The starting design is a nanobody of 121 residues, set against a sigma factor-like helix-turn-helix DNA-binding protein from Mycolicibacter. All structures and binding effects here are model predictions, and experiments might show something different.

Target sequence: MTTDDQARLRFDSASSALHRDLTPNRTTVAAALAQLSAEHRTLLHRAYYYGWSTEQIAVDLEIAEGSVKTQLHYALRTLQQTLRDMGPVP

Starting nanobody: QVQLQESGGGLEQPGGSLRLSCATSGVTSGINVMGWYRQAPGKQRELVATFLFLDLIAYADFVEGRFTISRDNAKNTVYLQMNGLRPEDTAVYYCHARKYDPRTREFYDYWGQGTQVTVSS

This is the structural model for those sequences.
């Protein structure tokens, strides 16, 4: 995925919340993302909304790629744990 | 490892509709992005619509509410309902999936072979 693709990507969850088609799962993921630190949200945003590789993220944030991989691992683990704690299954 | 197979493309009139399907097979654990890109002749591949983290939906601005992405989790299939088709929607449409492997801490991107959508002028 290129930088131009990222520039055209519209994040639909917040701006499209008025759709009657929103599901509880969509709301839950948005809420879980909002609970992450700003640093973790930035990493997930670059990796999943921009679709960047860990190398591209490392260049953007001016840190070692290994540090990006470590921080992204923890960001994803935290998101997964938050979703489990908030999920519809008791 | 992961195989993506698109179907549902074809020729339509302006204002017409098509429904694309993408079936996923193989080792699908770790896939948390799945959606659609398109590529018109002479242009770069661009995002159309995608699921992120299996629950969030992102649409490109040019979709303008005309396309809807949906899924059938039991069949590992993602759909793109395309309404209000325009000649500029003419492109090859590709299914895309992204997997994260926490062991290697790497992303893996998978692409289908593409399905042609042609909207006559």
């Amino acid at each position: 995925m290129t930088t131009d693709d990222q520039a055209r990507l519209r994040f639909d969850s917040a701006s499209s919340a008025l759709h009657r088609d929103l599901t509880p799962n969509r709301t839950t993921v948005a809420a879980a993302l909002a609970q992450l630190s700003a640093e973790h949200r930035t990493l997930l945003h670059r990796a999943y909304y921009y679709g960047w590789s860990t190398e591209q993220i490392a260049v953007d944030l001016e840190i070692a790629e290994g540090s990006v991989k470590t921080q992204l691992h923890y960001a994803l683990r935290t998101l997964q744990q938050t979703l489990r704690d908030m999920g519809p299954v008791p | 490892q992961v195989q993506l197979q698109e179907s549902g493309g074809g020729l339509e009139q302006p204002g017409g509709s098509l429904r694309l399907s993408c079936a996923t097979s193989g080792v699908t654990s770790g896939i948390n992005v799945m959606g659609w890109y398109r590529q018109a002749p002479g242009k770069q591949r661009e995002l159309v619509a995608t699921f992120l983290f299996l629950d969030l939906i992102a649409y490109a601005d040019f979709v303008e509410g005309r396309f809807t992405i949906s899924r059938d989790n039991a069949k590992n299939t993602v759909y793109l309902q395309m309404n209000g088709l325009r000649p500029e929607d003419t492109a090859v449409y590709y299914c895309h999936a992204r997997k994260y492997d926490p062991r290697t801490r790497e992303f893996y991107d998978y692409w289908g072979q593409g399905t042609q959508v042609t909207v006559s002028s």

Residues are numbered sequentially along each chain, not by an antibody scheme.

All three binder loops reach the target's Y48, through N32 and V33 in CDR1, L52 and F53 in CDR2, and F107 in CDR3. Binder I57 and Y59 form backbone hydrogen bonds with target D12 and R10. In CDR3, R98 hydrogen-bonds to the target backbone at A47, G51 and W52, while Y100, R105 and E106 lie along the target helix bearing K69, H73 and L76.

Each trial makes substitutions in the parent, the best design so far, and is judged against it.

## Trial 1: N32W

N32, in CDR1, hydrogen-bonds to the target's Y48 and rests against it. With N32W, computed binding goes down, and the model cannot place the binder with confidence. Tryptophan may be too bulky and rigid for the space beside Y48. The starting design remains the parent.

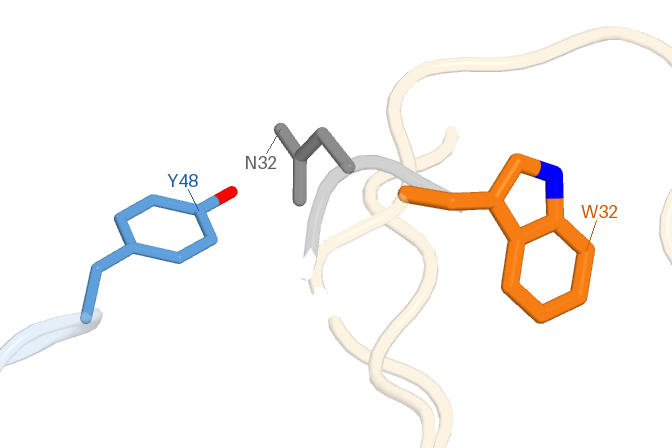
Close-up of N32W near target Y48, with the old side chain in gray, the new one in orange and target residues in blue. Dashes in these pictures mark polar contacts in a single prediction; a bond that most other predictions lack is treated as absent in the text.

## Trial 2: V33Y/Y100F

V33 in CDR1 contacts target Y48, and Y100 in CDR3 contacts target L76. V33Y/Y100F enlarges the first side chain and removes a hydroxyl from the second. Computed binding falls, so neither substitution is kept. No reliable pose emerges, and crowding at 33 cannot be told apart from the loss of the hydroxyl at 100.

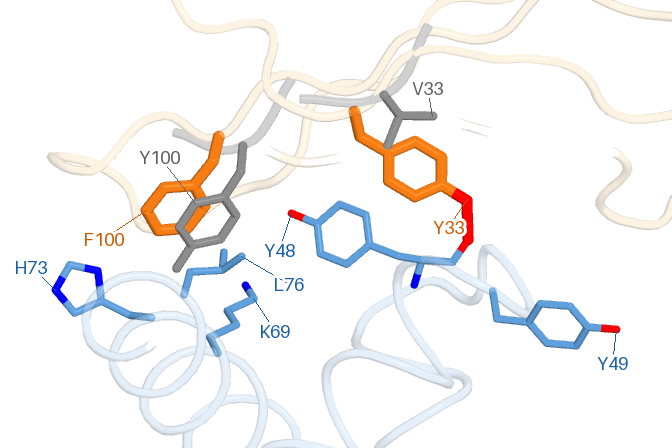
V33Y/Y100F, shown with target Y48, Y49, K69, H73 and L76.

## Trial 3: D55V

D55, in CDR2, only grazes the target's R26 and V29. D55V raises computed binding and becomes the parent. The new valine packs against V29. A small nonpolar group probably suits that neighbor better than a carboxylate, which is costly to withdraw from water.

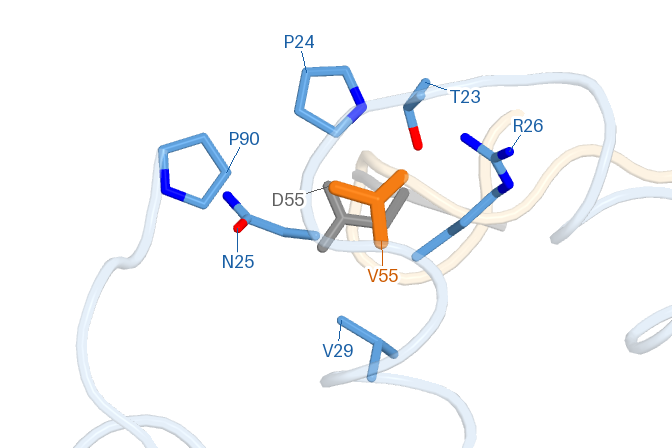
D55V beside target N25, R26 and V29.

## Trial 4: L52I

L52, also in CDR2, lies against target Y48 and Y49. L52I keeps the size of the side chain but moves its branch nearer the backbone. Computed binding goes up, and the substitution is carried forward. Isoleucine touches the same two tyrosines, so the contacts do not explain the gain, though a subtly better fit is possible.

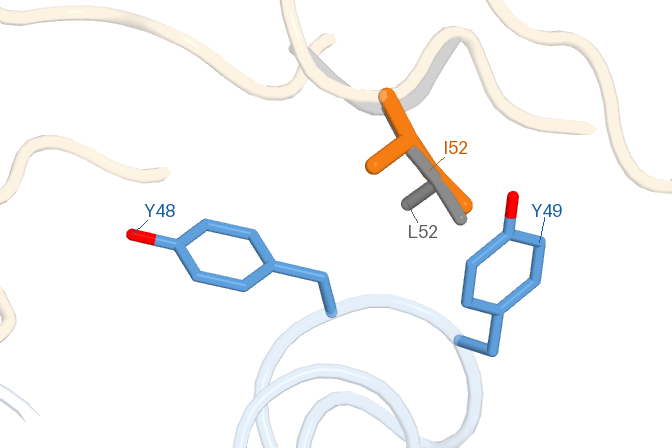
L52I with target Y48 and Y49, the old binder overlaid on the new pose.

## Trial 5: R105K/E106D

In the parent's CDR3, R105 rests on target H73 and E106 forms a salt bridge with target K69. R105K/E106D preserves both charges on smaller side chains. The pair lifts computed binding and joins the parent.

The pose shifts, and K105 now lies against both K69 and H73. D106 keeps the salt bridge, packs against K69 and adds a hydrogen bond to target T54, although it sits near the like charge of target E65. The added contacts may outweigh that repulsion, but neither substitution can be credited alone.

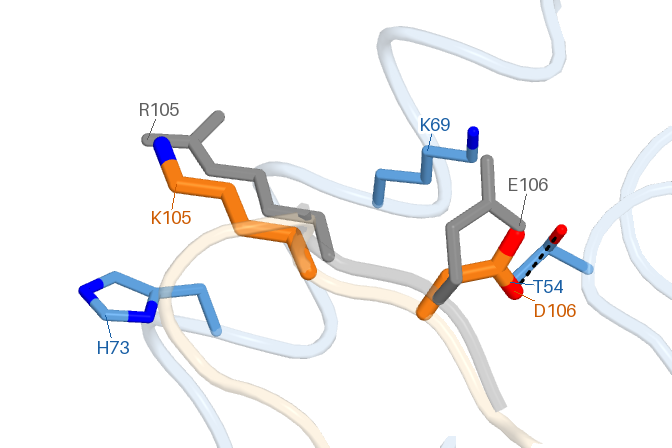
R105K/E106D with target T54, K69 and H73, the old binder overlaid on the new pose.

## Trial 6: N32H/Y59H/F107N

This trial substitutes one residue in each loop. N32 hydrogen-bonds to target Y48, Y59 by now has no stable target contact, and F107 lies among target A47, Y48, T54 and L72. With N32H/Y59H/F107N, computed binding rises, and all three are kept.

In the shifted pose, H32 packs against Y48 and L76, N107 touches Y48 and hydrogen-bonds to it, and H59 stays clear of the target. Binder R98 also gains contact with Y48, and binder Y100 with L72. Removing the large ring at 107 may let these neighbors settle closer, although the share of each substitution is unknown.

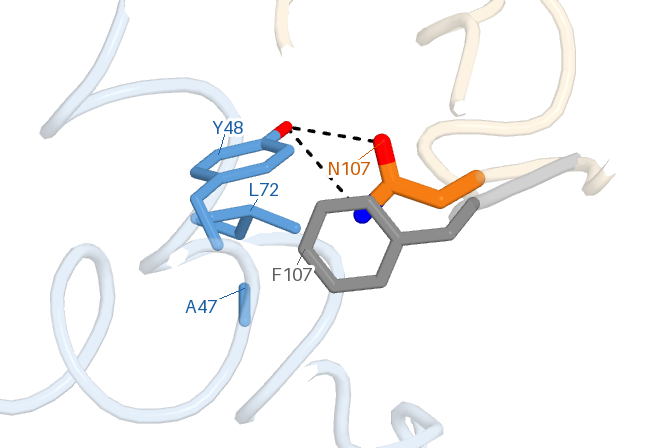
F107N with target A47, Y48 and L72, the old binder overlaid on the new pose.

## Trial 7: V55E/I57E/Y100F

V55 now nestles against target N25, R26 and V29, and its backbone hydrogen-bonds to R26. I57 has no lasting target contact, and Y100 covers target L72 and L76. V55E/I57E/Y100F sends computed binding sharply down, and the parent stands.

The model finds no convincing pose. Returning an acid to position 55 is a plausible cause, given trial 3, but the second acid and the missing hydroxyl may also contribute.

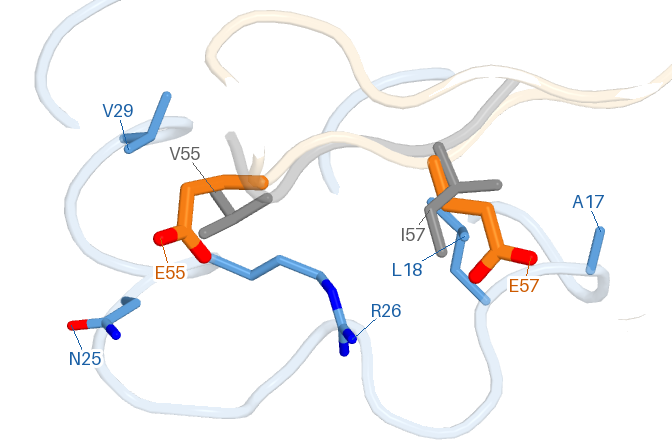
V55E/I57E near target N25, R26 and V29, the variant overlaid on the earlier design's pose.

## Trial 8: V33A/I52L/V55D

V33 touches target Y48, I52 touches Y48 and Y49, and V55 sits against N25, R26 and V29. V33A/I52L/V55D trims the first and returns the other two to their starting residues. Computed binding drops steeply, and the variant is discarded.

The binder takes a different pose. A33 scarcely reaches Y48, L52 contacts F11 and Y48 but loses Y49, and D55 forms a backbone hydrogen bond with target A14 and a salt bridge with target R84. The loss is consistent with undoing two earlier gains, and it shows that a new salt bridge need not mean a better design.

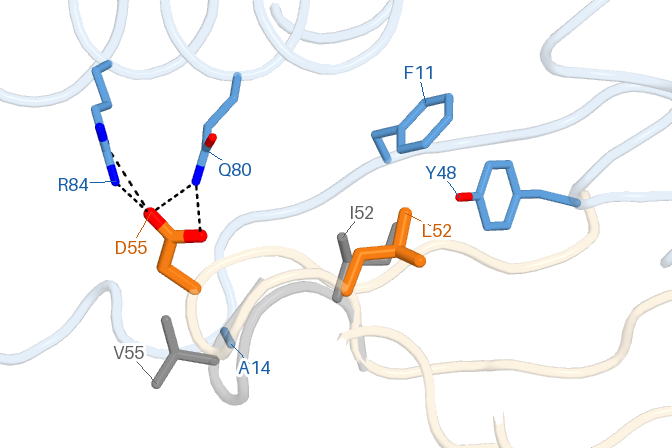
I52L/V55D with target F11, A14, Y48 and R84, the old binder overlaid on the new pose.

## Trial 9: Y100I

The ring of Y100 lies across L72 and L76, one turn apart on a target helix. Y100I lowers computed binding and is not kept. The pose changes, and isoleucine only brushes target Y48 and L76. Although hydrophobic, it probably lacks the reach and flat face needed to cover both leucines.

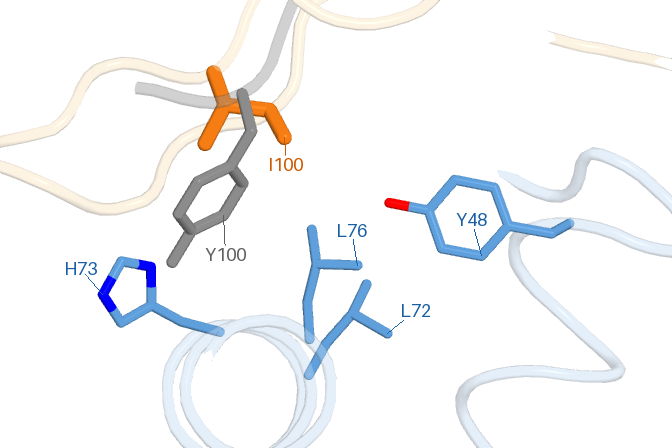
Y100I with target Y48, L72, H73 and L76.

## Trial 10: H32M

H32 contacts target Y48 and L76. After H32M, computed binding is essentially unchanged, so the parent keeps histidine. The pose shifts, and methionine touches Y48 but not L76. Position 32 seems to accept medium-sized side chains of varied chemistry, with a size limit suggested by tryptophan in trial 1.

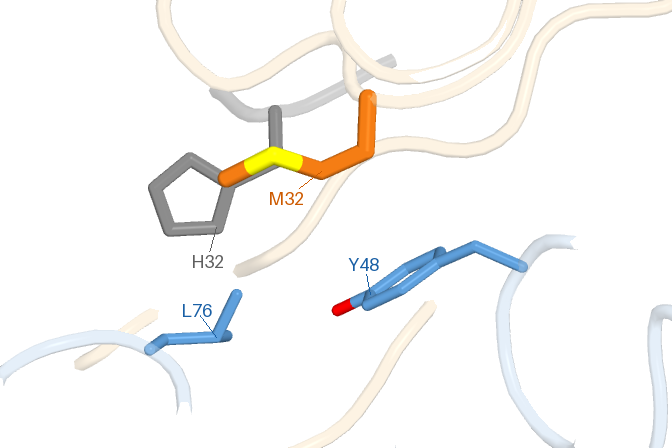
H32M with target Y48 and L76.

## Trial 11: R98G/D106E/N107D

All three positions are in CDR3. R98 hydrogen-bonds to the target backbone at A47, G51 and W52, D106 engages target T54 and K69, and N107 hydrogen-bonds to target Y48. Under R98G/D106E/N107D, computed binding goes down by a wide margin, and the parent is retained.

No dependable pose is found. Glycine cannot replace the arginine's hydrogen bonds, and the loop also becomes more negative close to target E65. Either could matter, as could the longer acid at 106.

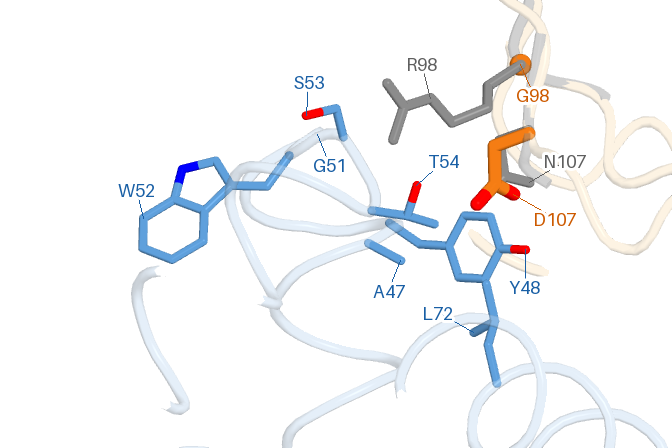
R98G/N107D near target A47, Y48, G51 and W52, the variant overlaid on the earlier design's pose.

## Trial 12: Y100E

Y100E puts an acid in place of the ring that rests on target L72 and L76. The result is a large fall in computed binding, and tyrosine stays.

E100 packs against target H73 and hydrogen-bonds to it, leaving both leucines. As the pose shifts, framework residue Y37 picks up target Y48 and G51, but binder H32 and F53 lose Y48 and binder I52 loses Y49. A carboxylate is a poor partner for leucines, and its move to a polar neighbor appears to disturb packing across the interface.

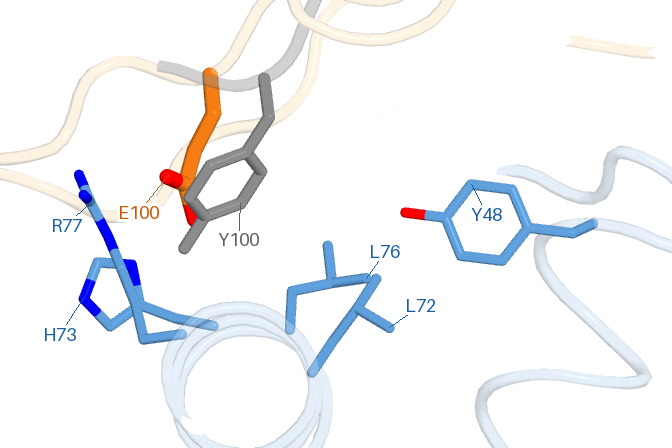
Y100E with target Y48, L72, H73, L76 and R77.

## Trial 13: L56Y/I57F/D106Q

L56 in CDR2 contacts target V29 and Y49, I57 has no consistent partner, and D106 pairs with target K69 and T54. L56Y/I57F/D106Q adds two aromatic rings and removes a charge. Computed binding declines severely, so none is kept. The pose is too uncertain to interpret, but crowding near V29 and loss of the salt bridge are both candidates.

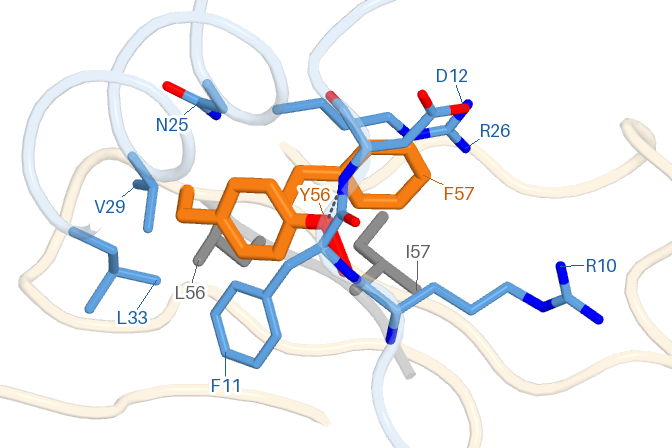
L56Y/I57F near target F11, R26, V29 and L33.

## Trial 14: Y100L

Y100L offers target L72 and L76 a leucine instead of the tyrosine they contact in the parent. Computed binding goes far down, and the parent is unchanged. The model gives no trustworthy pose. Together with isoleucine and glutamate, this suggests that the site wants a broad ring and that nonpolar character alone is not enough.

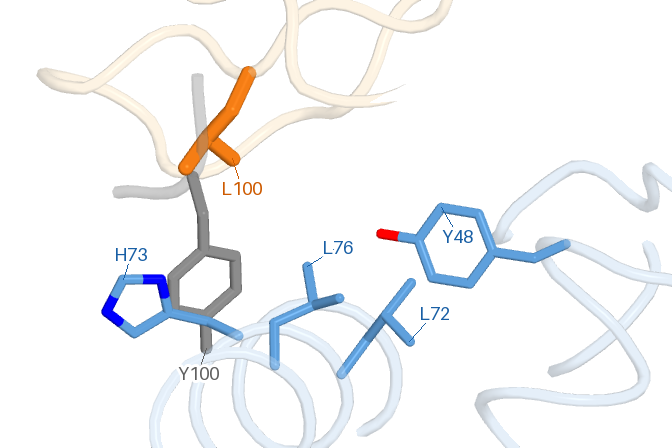
Y100L with target Y48, L72, H73 and L76.

## Trial 15: F53Y/L56G

In CDR2, F53 sits among target Y48, L76 and L79, while L56 touches target V29 and Y49. F53Y/L56G brings a heavy loss of computed binding and is set aside. The binder's placement becomes uncertain. The hydroxyl may fit poorly among the leucines, and glycine both removes packing and loosens the loop, but the two effects cannot be separated.

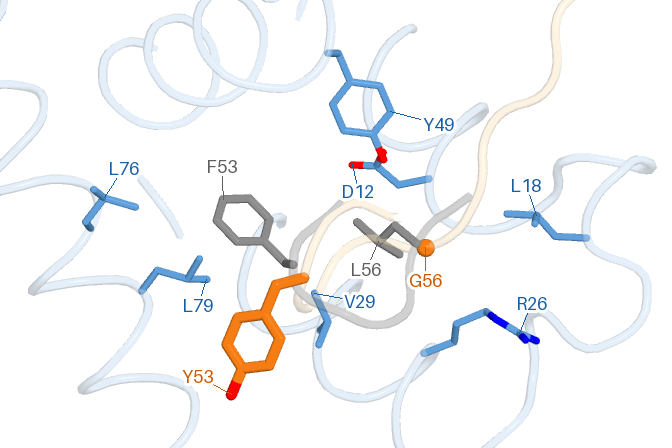
F53Y/L56G near target V29, Y49, L76 and L79, the variant overlaid on the earlier design's pose.

## Trial 16: V55W

V55W places the largest side chain where valine meets target N25, R26 and V29. Computed binding plunges, and valine is retained. No well-defined pose results. Since valine also does better than aspartate here, the site probably favors a side chain that is both nonpolar and small.

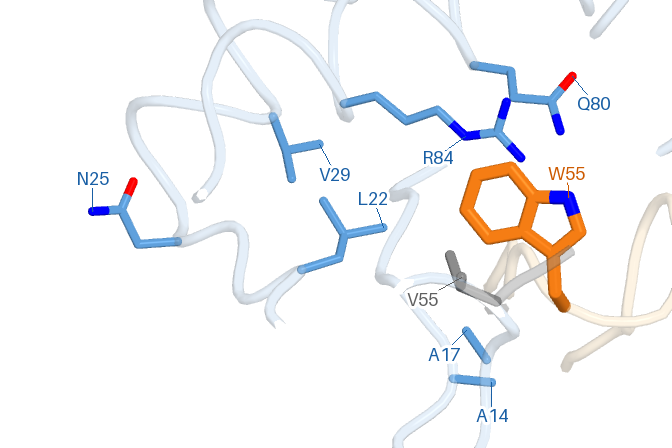
V55W near target L22, N25 and V29.

## What the target wants

The best design overall is the one from trial 6, carrying N32H/L52I/D55V/Y59H/R105K/E106D/F107N. Its computed binding is far above that of the starting design, and its interface is predicted with confidence.

Final nanobody: QVQLQESGGGLEQPGGSLRLSCATSGVTSGIHVMGWYRQAPGKQRELVATFIFLVLIAHADFVEGRFTISRDNAKNTVYLQMNGLRPEDTAVYYCHARKYDPRTKDNYDYWGQGTQVTVSS

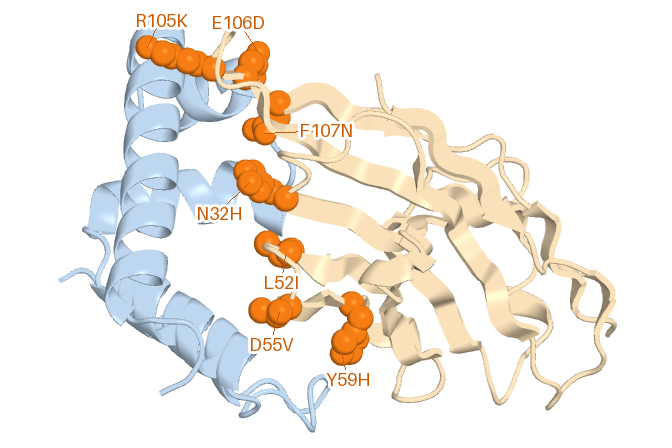
The whole final complex, with the target in pale blue, the binder in pale orange and side chains that differ from the start as orange spheres.

The predictions favor an interface centered on target Y48, surrounded by binder H32, V33, I52, F53, R98 and N107. Position 32 takes histidine or methionine about equally, and isoleucine is preferred to leucine at 52. On one side, target V29 and Y49 are met by compact nonpolar side chains, V55 and L56. On the other, target L72, L76 and L79 are covered by the rings of Y100 and F53. Tyrosine does best at 100, although phenylalanine is never tried there alone.

Polar contacts complete the favored arrangement: R98 to the target backbone, N107 to Y48, and D106 to T54 and K69, with K105 alongside. Support for these, and for V33, F53 and L56, comes from the modelled contacts and from combined substitutions, so their individual importance is less certain.

The predictions argue against tryptophan at 32 or 55, an acid at 55 or 100, and isoleucine or leucine in place of the ring at 100. They favor side chains matched in size and shape to their sites over added bulk, or over a new polar contact gained at the expense of packing around Y48.